User: The target is the bacterial PTS system lactose-specific EIIA component.

Target sequence: MNREEATLLGFEIVAYAGEARSYLLEALKAAEKGDYDKAEALCEEANTSIKEAHKAQTSLLTMEASGDDIEYSVTMMHGQDHLMTTLLLRDLMKHLIELYKRESN

Starting nanobody, numbered sequentially along the chain: EVQLVESGGGLVQPGGSLTLSCAASGSSVADMLAAWYRQAPGKKRELVAGINVGDITAYMDSVKGRFTISRDNAKNSVYLQMNSLRAEDTAVYYCAAEDFADGGTAYWGQGTLVTVSS

This is the structural model for those sequences.
Amino acid sequence: MNREEATLLGFEIVAYAGEARSYLLEALKAAEKGDYDKAEALCEEANTSIKEAHKAQTSLLTMEASGDDIEYSVTMMHGQDHLMTTLLLRDLMKHLIELYKRESN
Amino acid sequence: EVQLVESGGGLVQPGGSLTLSCAASGSSVADMLAAWYRQAPGKKRELVAGINVGDITAYMDSVKGRFTISRDNAKNSVYLQMNSLRAEDTAVYYCAAEDFADGGTAYWGQGTLVTVSS
């Protein structure tokens, strides 16, 4: 994978991971206001975007596993950053929403 | 709040040219990673071209040599110059950007339709 290909992959990961992050943050705003149905719907939108980001990441893993060289791209590394931090936020969502539910009780 | 507004779509003959514009507000395009996506009927949205904060560009193979992505910081806009258009370029084109100052949140425009037909 040359640098341009890695950079294109990076743009794709950044866009979809960032979209997912936007949905997750809006889900937290909905849960804070007690709209848990909206919060859940927004988490599902985020999962769709995460799936697209994962497809792009899988291309990298496949190439590395086959022994192909992958040229360095800062944009691609930036995409990996966003995907990983977005996945962490997704893993926390159920706990954060539960905390909001407990506060309203 | 960051907003992206696309314009410049329309009907064009094969071999023709169009310039798409993505006007940003609420933040500077100088601090963004920006990209153009397109979605044809019945197909998934696909990345067409991207430009990072250092003006490094990348293009999907089918548009290389025909499309050029650029940024104009004075107009706070991102452009896609599309030349030698083909029927398979027909799609809704979306501008997307990530703002580093806003924790990596991505913003999408509403899209502009490009139709290439004889």

Reply: All structures and binding changes here are computed by a model that scores predicted interfaces, and none is measured.

User: What does E98M in the binder's CDR3 do in the first round?

Reply: Predicted affinity is essentially unchanged, so the starting design remains the template. E98 lies against target V14, H78 and H82 and hydrogen-bonds to the histidines. Methionine trades the histidine contacts for target A15 while keeping V14, and binder A106 gains a backbone hydrogen bond to target G18. These gains may offset the lost polar contacts.

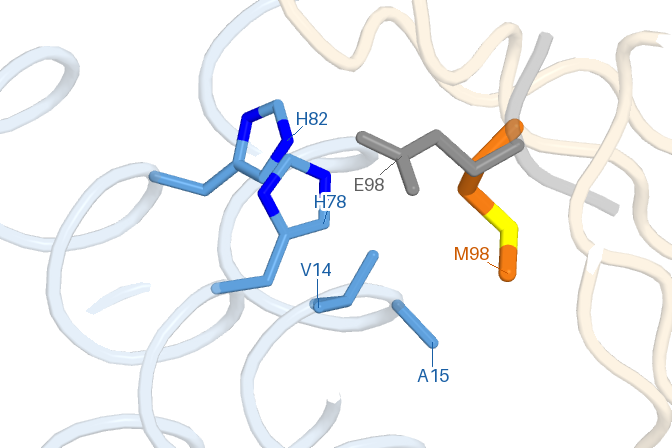
E98M with target V14, A15, H78 and H82, showing the old side chain in gray, the new one in orange and target residues in blue. Throughout, dashed lines are the polar contacts of just the one model drawn; some don't hold up in repeat predictions, and the text doesn't count them.

User: What about I56Y in CDR2?

Reply: Predicted affinity increases, and this becomes the template. Isoleucine only grazes target T7 and F11, whereas tyrosine rests against R3 and T7, suggesting that the longer aromatic side chain reaches this helix better. Binder M60 also picks up target L8, although binder L47 and A58 lose target F11, and L47 loses target E12.

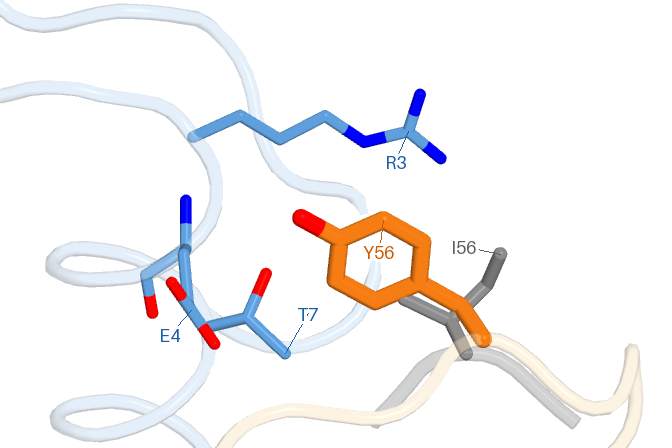
I56Y beside target R3, E4 and T7.

User: How does T105S in CDR3 compare?

Reply: It is predicted to be tolerated, with no gain, and the template keeps T105. Threonine sits against target S22, while the smaller serine only skims G18, R21, S22 and L25. The threonine's packing therefore seems to contribute little.

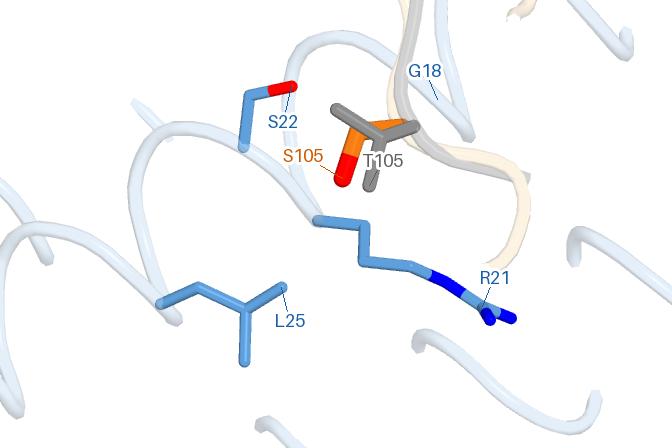
T105S near target G18, R21, S22 and L25.

User: And Y56R/A106V, across CDR2 and CDR3?

Reply: The pair is far inferior by the score and is dropped. In the template, Y56 meets target R3 and T7, while A106 lies against target G18 and makes a backbone hydrogen bond to S22. The variant cannot be placed reliably, so its contacts are unknown. Losing the ring or crowding the helix with valine could each be responsible.

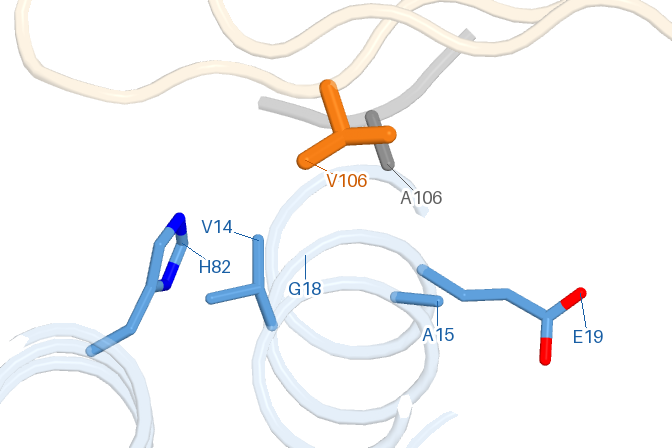
A106V with target V14, A15, G18, E19 and H82.

User: What happens with I51R/Y59M in CDR2?

Reply: Predicted affinity is lower, so the template stands. Binder position 51 still only brushes target F11, and position 59 keeps its backbone hydrogen bond to target E4. Binder M60 loses target L8, but binder L33, Y37 and L47 gain contacts around target F11 and V14. These shifts do not explain the decline or single out either edit.

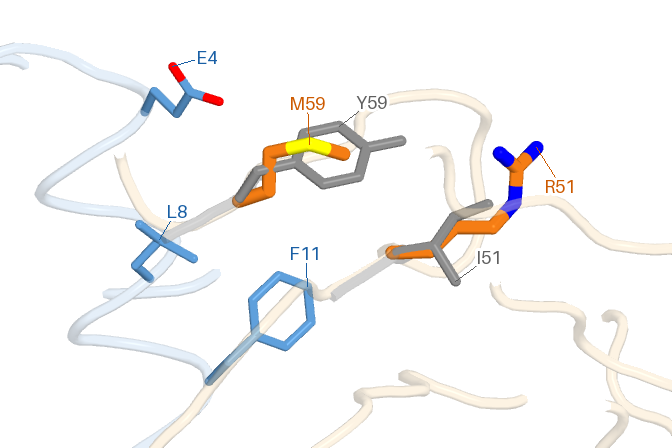
I51R/Y59M with target E4, L8 and F11.

User: How does E98D fare?

Reply: It is about level by the score, and E98 stays. The shorter acid still hydrogen-bonds to target H78 and H82 and touches V14, though it no longer packs against H78. Small gains appear elsewhere, including binder L33 against target T75. Since methionine is also tolerated, position 98 appears fairly permissive.

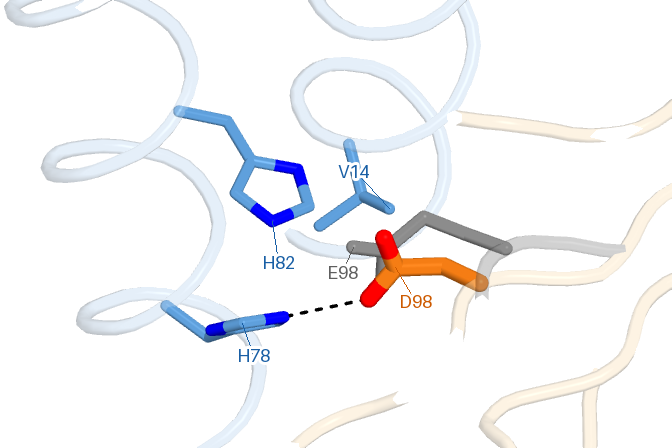
E98D facing target V14, H78 and H82.

User: What does G103R/G104D do in CDR3?

Reply: Predicted affinity hardly moves, and neither edit is kept. Binder position 103 loses its backbone hydrogen bond to target R21 and stays only in glancing contact, while D104 preserves the backbone bond to target H82. The loop seems able to hold these charged side chains, but neither finds a salt-bridge partner on the target.

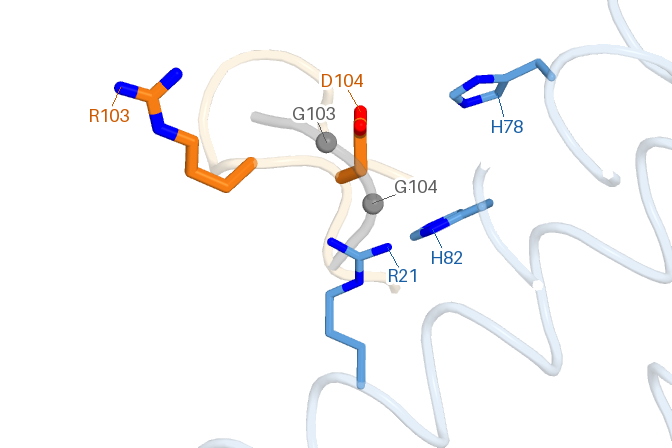
G103R/G104D near target R21, H78 and H82.

User: What about Y56V?

Reply: This is expected to be a much weaker binder, so Y56 stays. The tyrosine's contacts with target R3 and T7 give way to a complex too uncertain to describe. With tyrosine ranking above both isoleucine and valine, a plausible reading is that short, branched side chains lack the reach or flat surface this site favors.

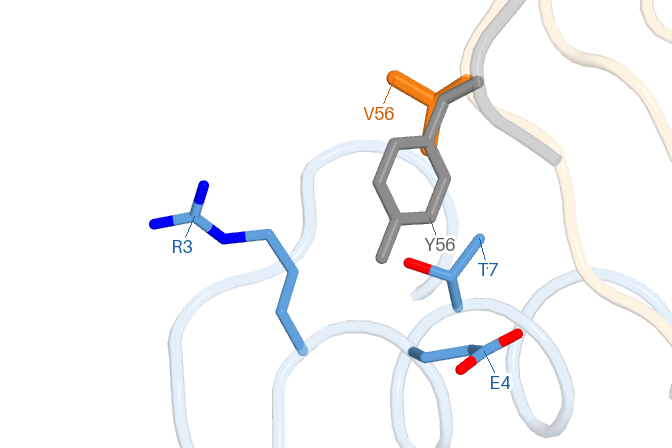
Y56V beside target R3, E4 and T7.

User: How does a round with T105R turn out?

Reply: The edit is predicted to be advantageous and joins the template. Arginine keeps the contact with target S22, extends along L25 and forms a salt bridge with E26. Its length and charge probably exploit a patch that threonine and serine cannot. That apparently outweighs the nearby positive charge of target K29 and losses elsewhere, including the salt bridge from binder R45 to target E19.

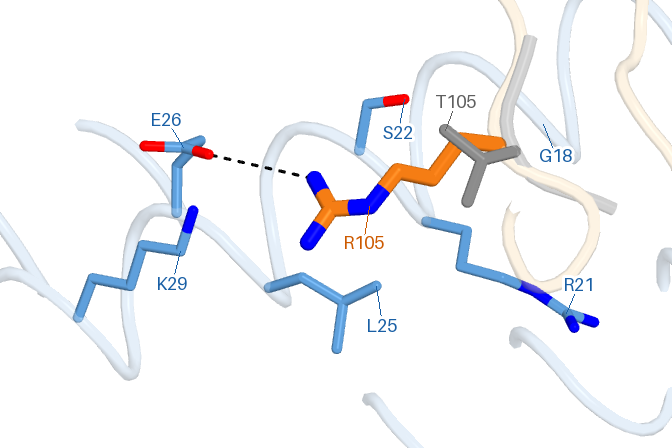
T105R among target G18, R21, S22, L25, E26 and K29.

User: And N52W in CDR2?

Reply: Predicted affinity decreases sharply, and the template is retained. N52 nestles against target F11, but the tryptophan variant has no dependable binding arrangement. An aromatic neighbor does not guarantee room for another ring, and the indole may simply be too large here.

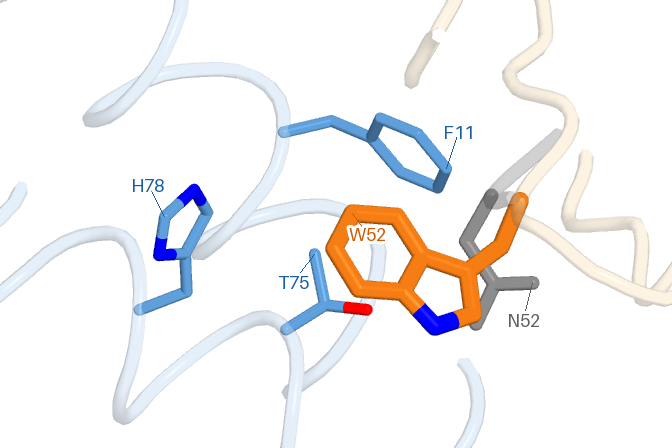
N52W with target F11, T75 and H78.

User: What does I51W do next door?

Reply: It is predicted to be severely damaging and is set aside. Both side chains make only marginal contact with target F11. Farther off, binder A106 loses its packing against target A15, and binder W108 against target Y16 and E19, although hydrogen bonds to target T75 and H82 appear. The bulk may alter how the nanobody sits, which would make the effect indirect.

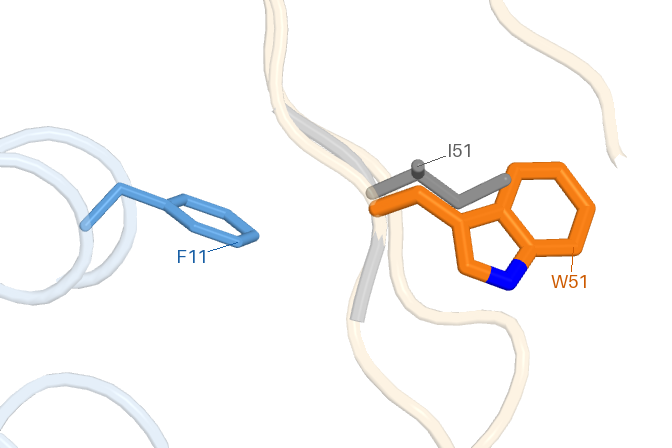
I51W near target F11.

User: What about A34T in CDR1?

Reply: Predicted affinity is about the same, so A34 remains. Alanine and threonine both scarcely reach target F11, and no other contacts change. The added hydroxyl and methyl groups seem to find nothing to engage on the target.

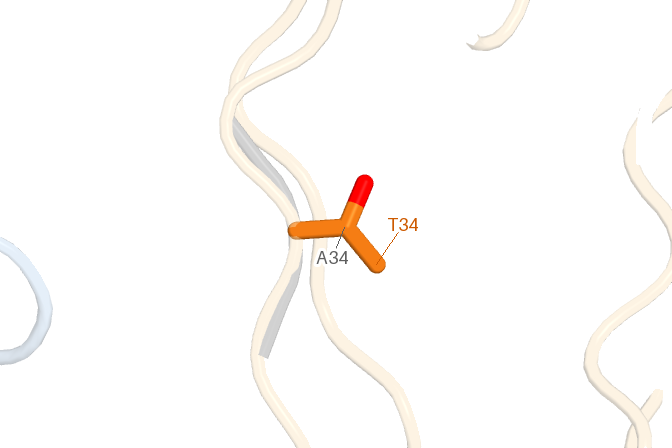
A34T, with no target residue close enough to be drawn.

User: How does G104I compare?

Reply: It is inferior by the score and is not carried forward. Isoleucine retains the backbone hydrogen bond to target H82 and adds packing there. However, binder R105 loses its salt bridge to target E26, and binder A106 its backbone bond to target G18, even as framework salt bridges form. Since aspartate is tolerated here alongside G103R, the trouble may be branched bulk shifting the loop rather than a strict need for glycine.

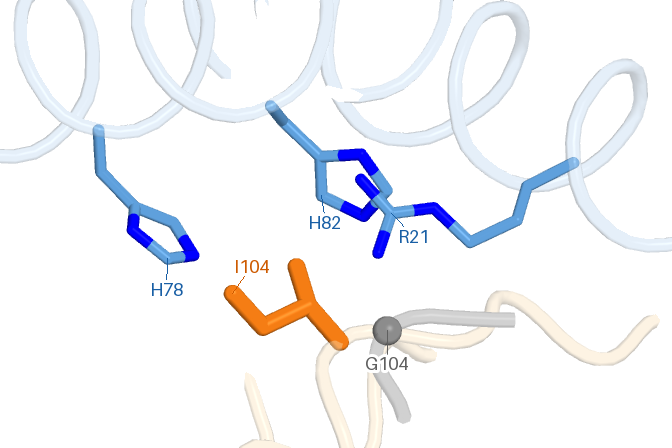
G104I with target R21, H78 and H82.

User: And A58I in CDR2?

Reply: Predicted affinity is far lower, and the template keeps alanine. A58 fits against target E4, T7 and L8, whereas isoleucine exchanges E4 for F11. The backbone bond from binder Y59 to target E4 disappears, as do the CDR3 salt bridge to target E26 and backbone bond to G18. A larger side chain may wedge this close-fitting surface apart.

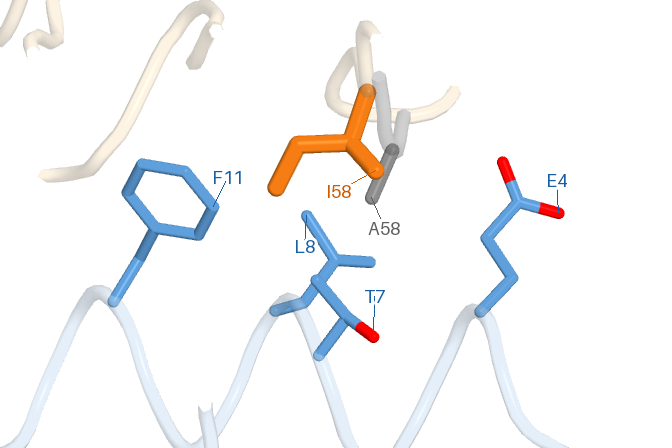
A58I against target E4, T7, L8 and F11.

User: What happens with F100R in CDR3?

Reply: This variant is superior by the score and becomes the template. Phenylalanine leans on target H78, while arginine has no persistent contact with the target, so the contacts do not account for the gain. A polar residue might suit an exposed loop position, but that is conjecture.

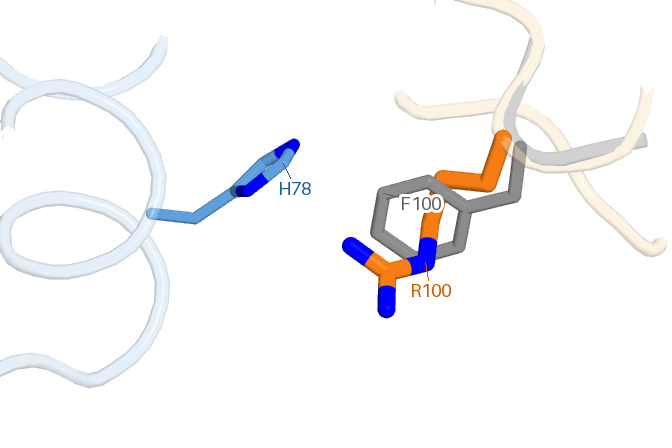
F100R near target H78.

User: What about A35Y/R105F, in CDR1 and CDR3?

Reply: Together they are predicted to be highly damaging, and both are discarded. Y35 presses against target F11 and A15, where alanine hardly reaches F11. F105 keeps target L25 but gives up S22 and the E26 salt bridge, and hydrogen bonds from binder A106 and W108 to target G18 and E19 vanish. Crowding at position 35 or the lost charge at 105 could be the cause, but this round cannot separate them.

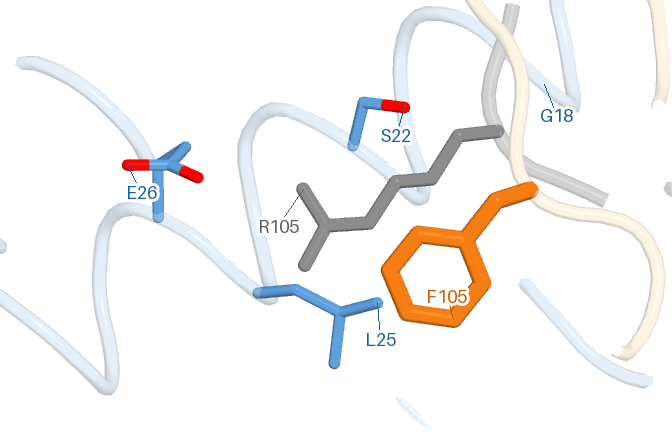
R105F with target G18, S22, L25 and E26.

User: How does G50R/Y59T in CDR2 fare?

Reply: A much weaker binder is expected, so the template is unchanged. G50 lies just within reach of target F11, and Y59 bonds through its backbone to target E4. No trustworthy complex emerges for the variant. Arginine may not fit where glycine sits, although Y59T could also contribute.

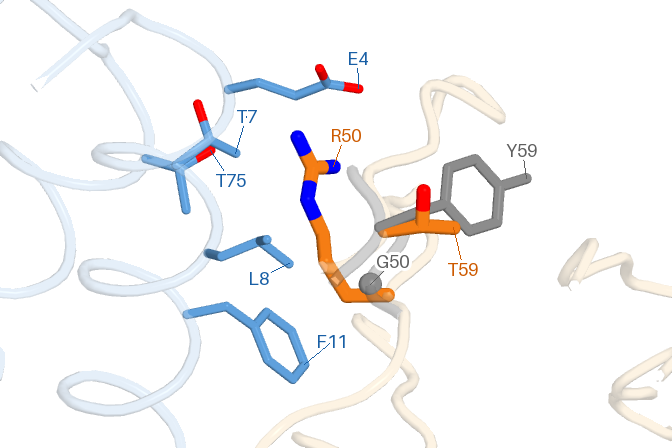
G50R/Y59T with target E4, T7, L8, F11 and T75.

User: And L33N/G103E, in CDR1 and CDR3?

Reply: Predicted affinity is higher, and both edits enter the template. L33 packs against target F11, whereas N33 only brushes F11 and H78, and binder N52 now settles against F11. E103 keeps the backbone hydrogen bond to target R21 and adds contact with L25. An acid may also suit the neighborhood of R21, though no salt bridge is modelled. Neither edit can be credited alone.

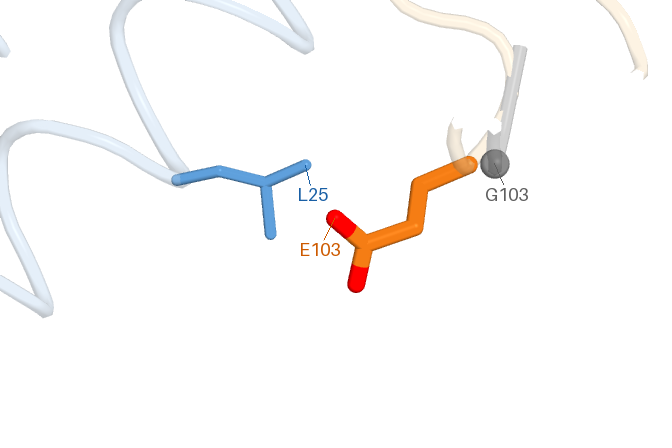
G103E beside target L25.

User: Which design is best overall?

Reply: The one carrying L33N/I56Y/F100R/G103E/T105R, whose predicted affinity is far higher than that of the start and whose interface is modelled with confidence.

Its sequence: EVQLVESGGGLVQPGGSLTLSCAASGSSVADMNAAWYRQAPGKKRELVAGINVGDYTAYMDSVKGRFTISRDNAKNSVYLQMNSLRAEDTAVYYCAAEDRADEGRAYWGQGTLVTVSS

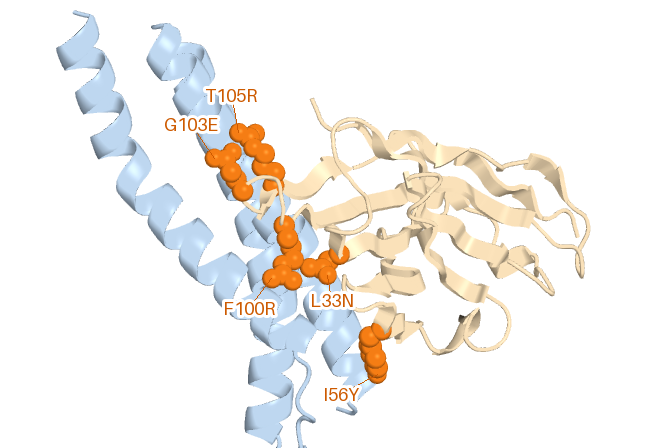
The whole final complex, with the target in pale blue, the binder in pale orange and the side chains that differ from the start as orange spheres.

User: What does this target want from a binder?

Reply: The predictions favor a close fit along its helices. In CDR2, that means an aromatic Y56 against target R3 and T7, a small A58 against target E4, T7 and L8, and a compact N52 by target F11 and T75. The binder's Y59 backbone and K64 side chain both hold target E4.

In CDR3, they favor a long, positive R105 reaching target L25 and E26. Binder E103, G104 and A106 supply backbone hydrogen bonds to target R21, H82, G18 and S22, and framework W108 meets target Y16 and E19. Binder position 98 accepts either acid or methionine. R100 is favored for unclear reasons, and N33 and E103 are supported only as a pair.

The predictions argue against valine at binder position 56, tryptophan at 51 or 52, and isoleucine at 58 or 104. Larger residues at 35, 50 and 106 are also suspect, though only from combined edits. Added local packing seems a poor trade when it disturbs the hydrogen bonds and salt bridges along the rest of the interface.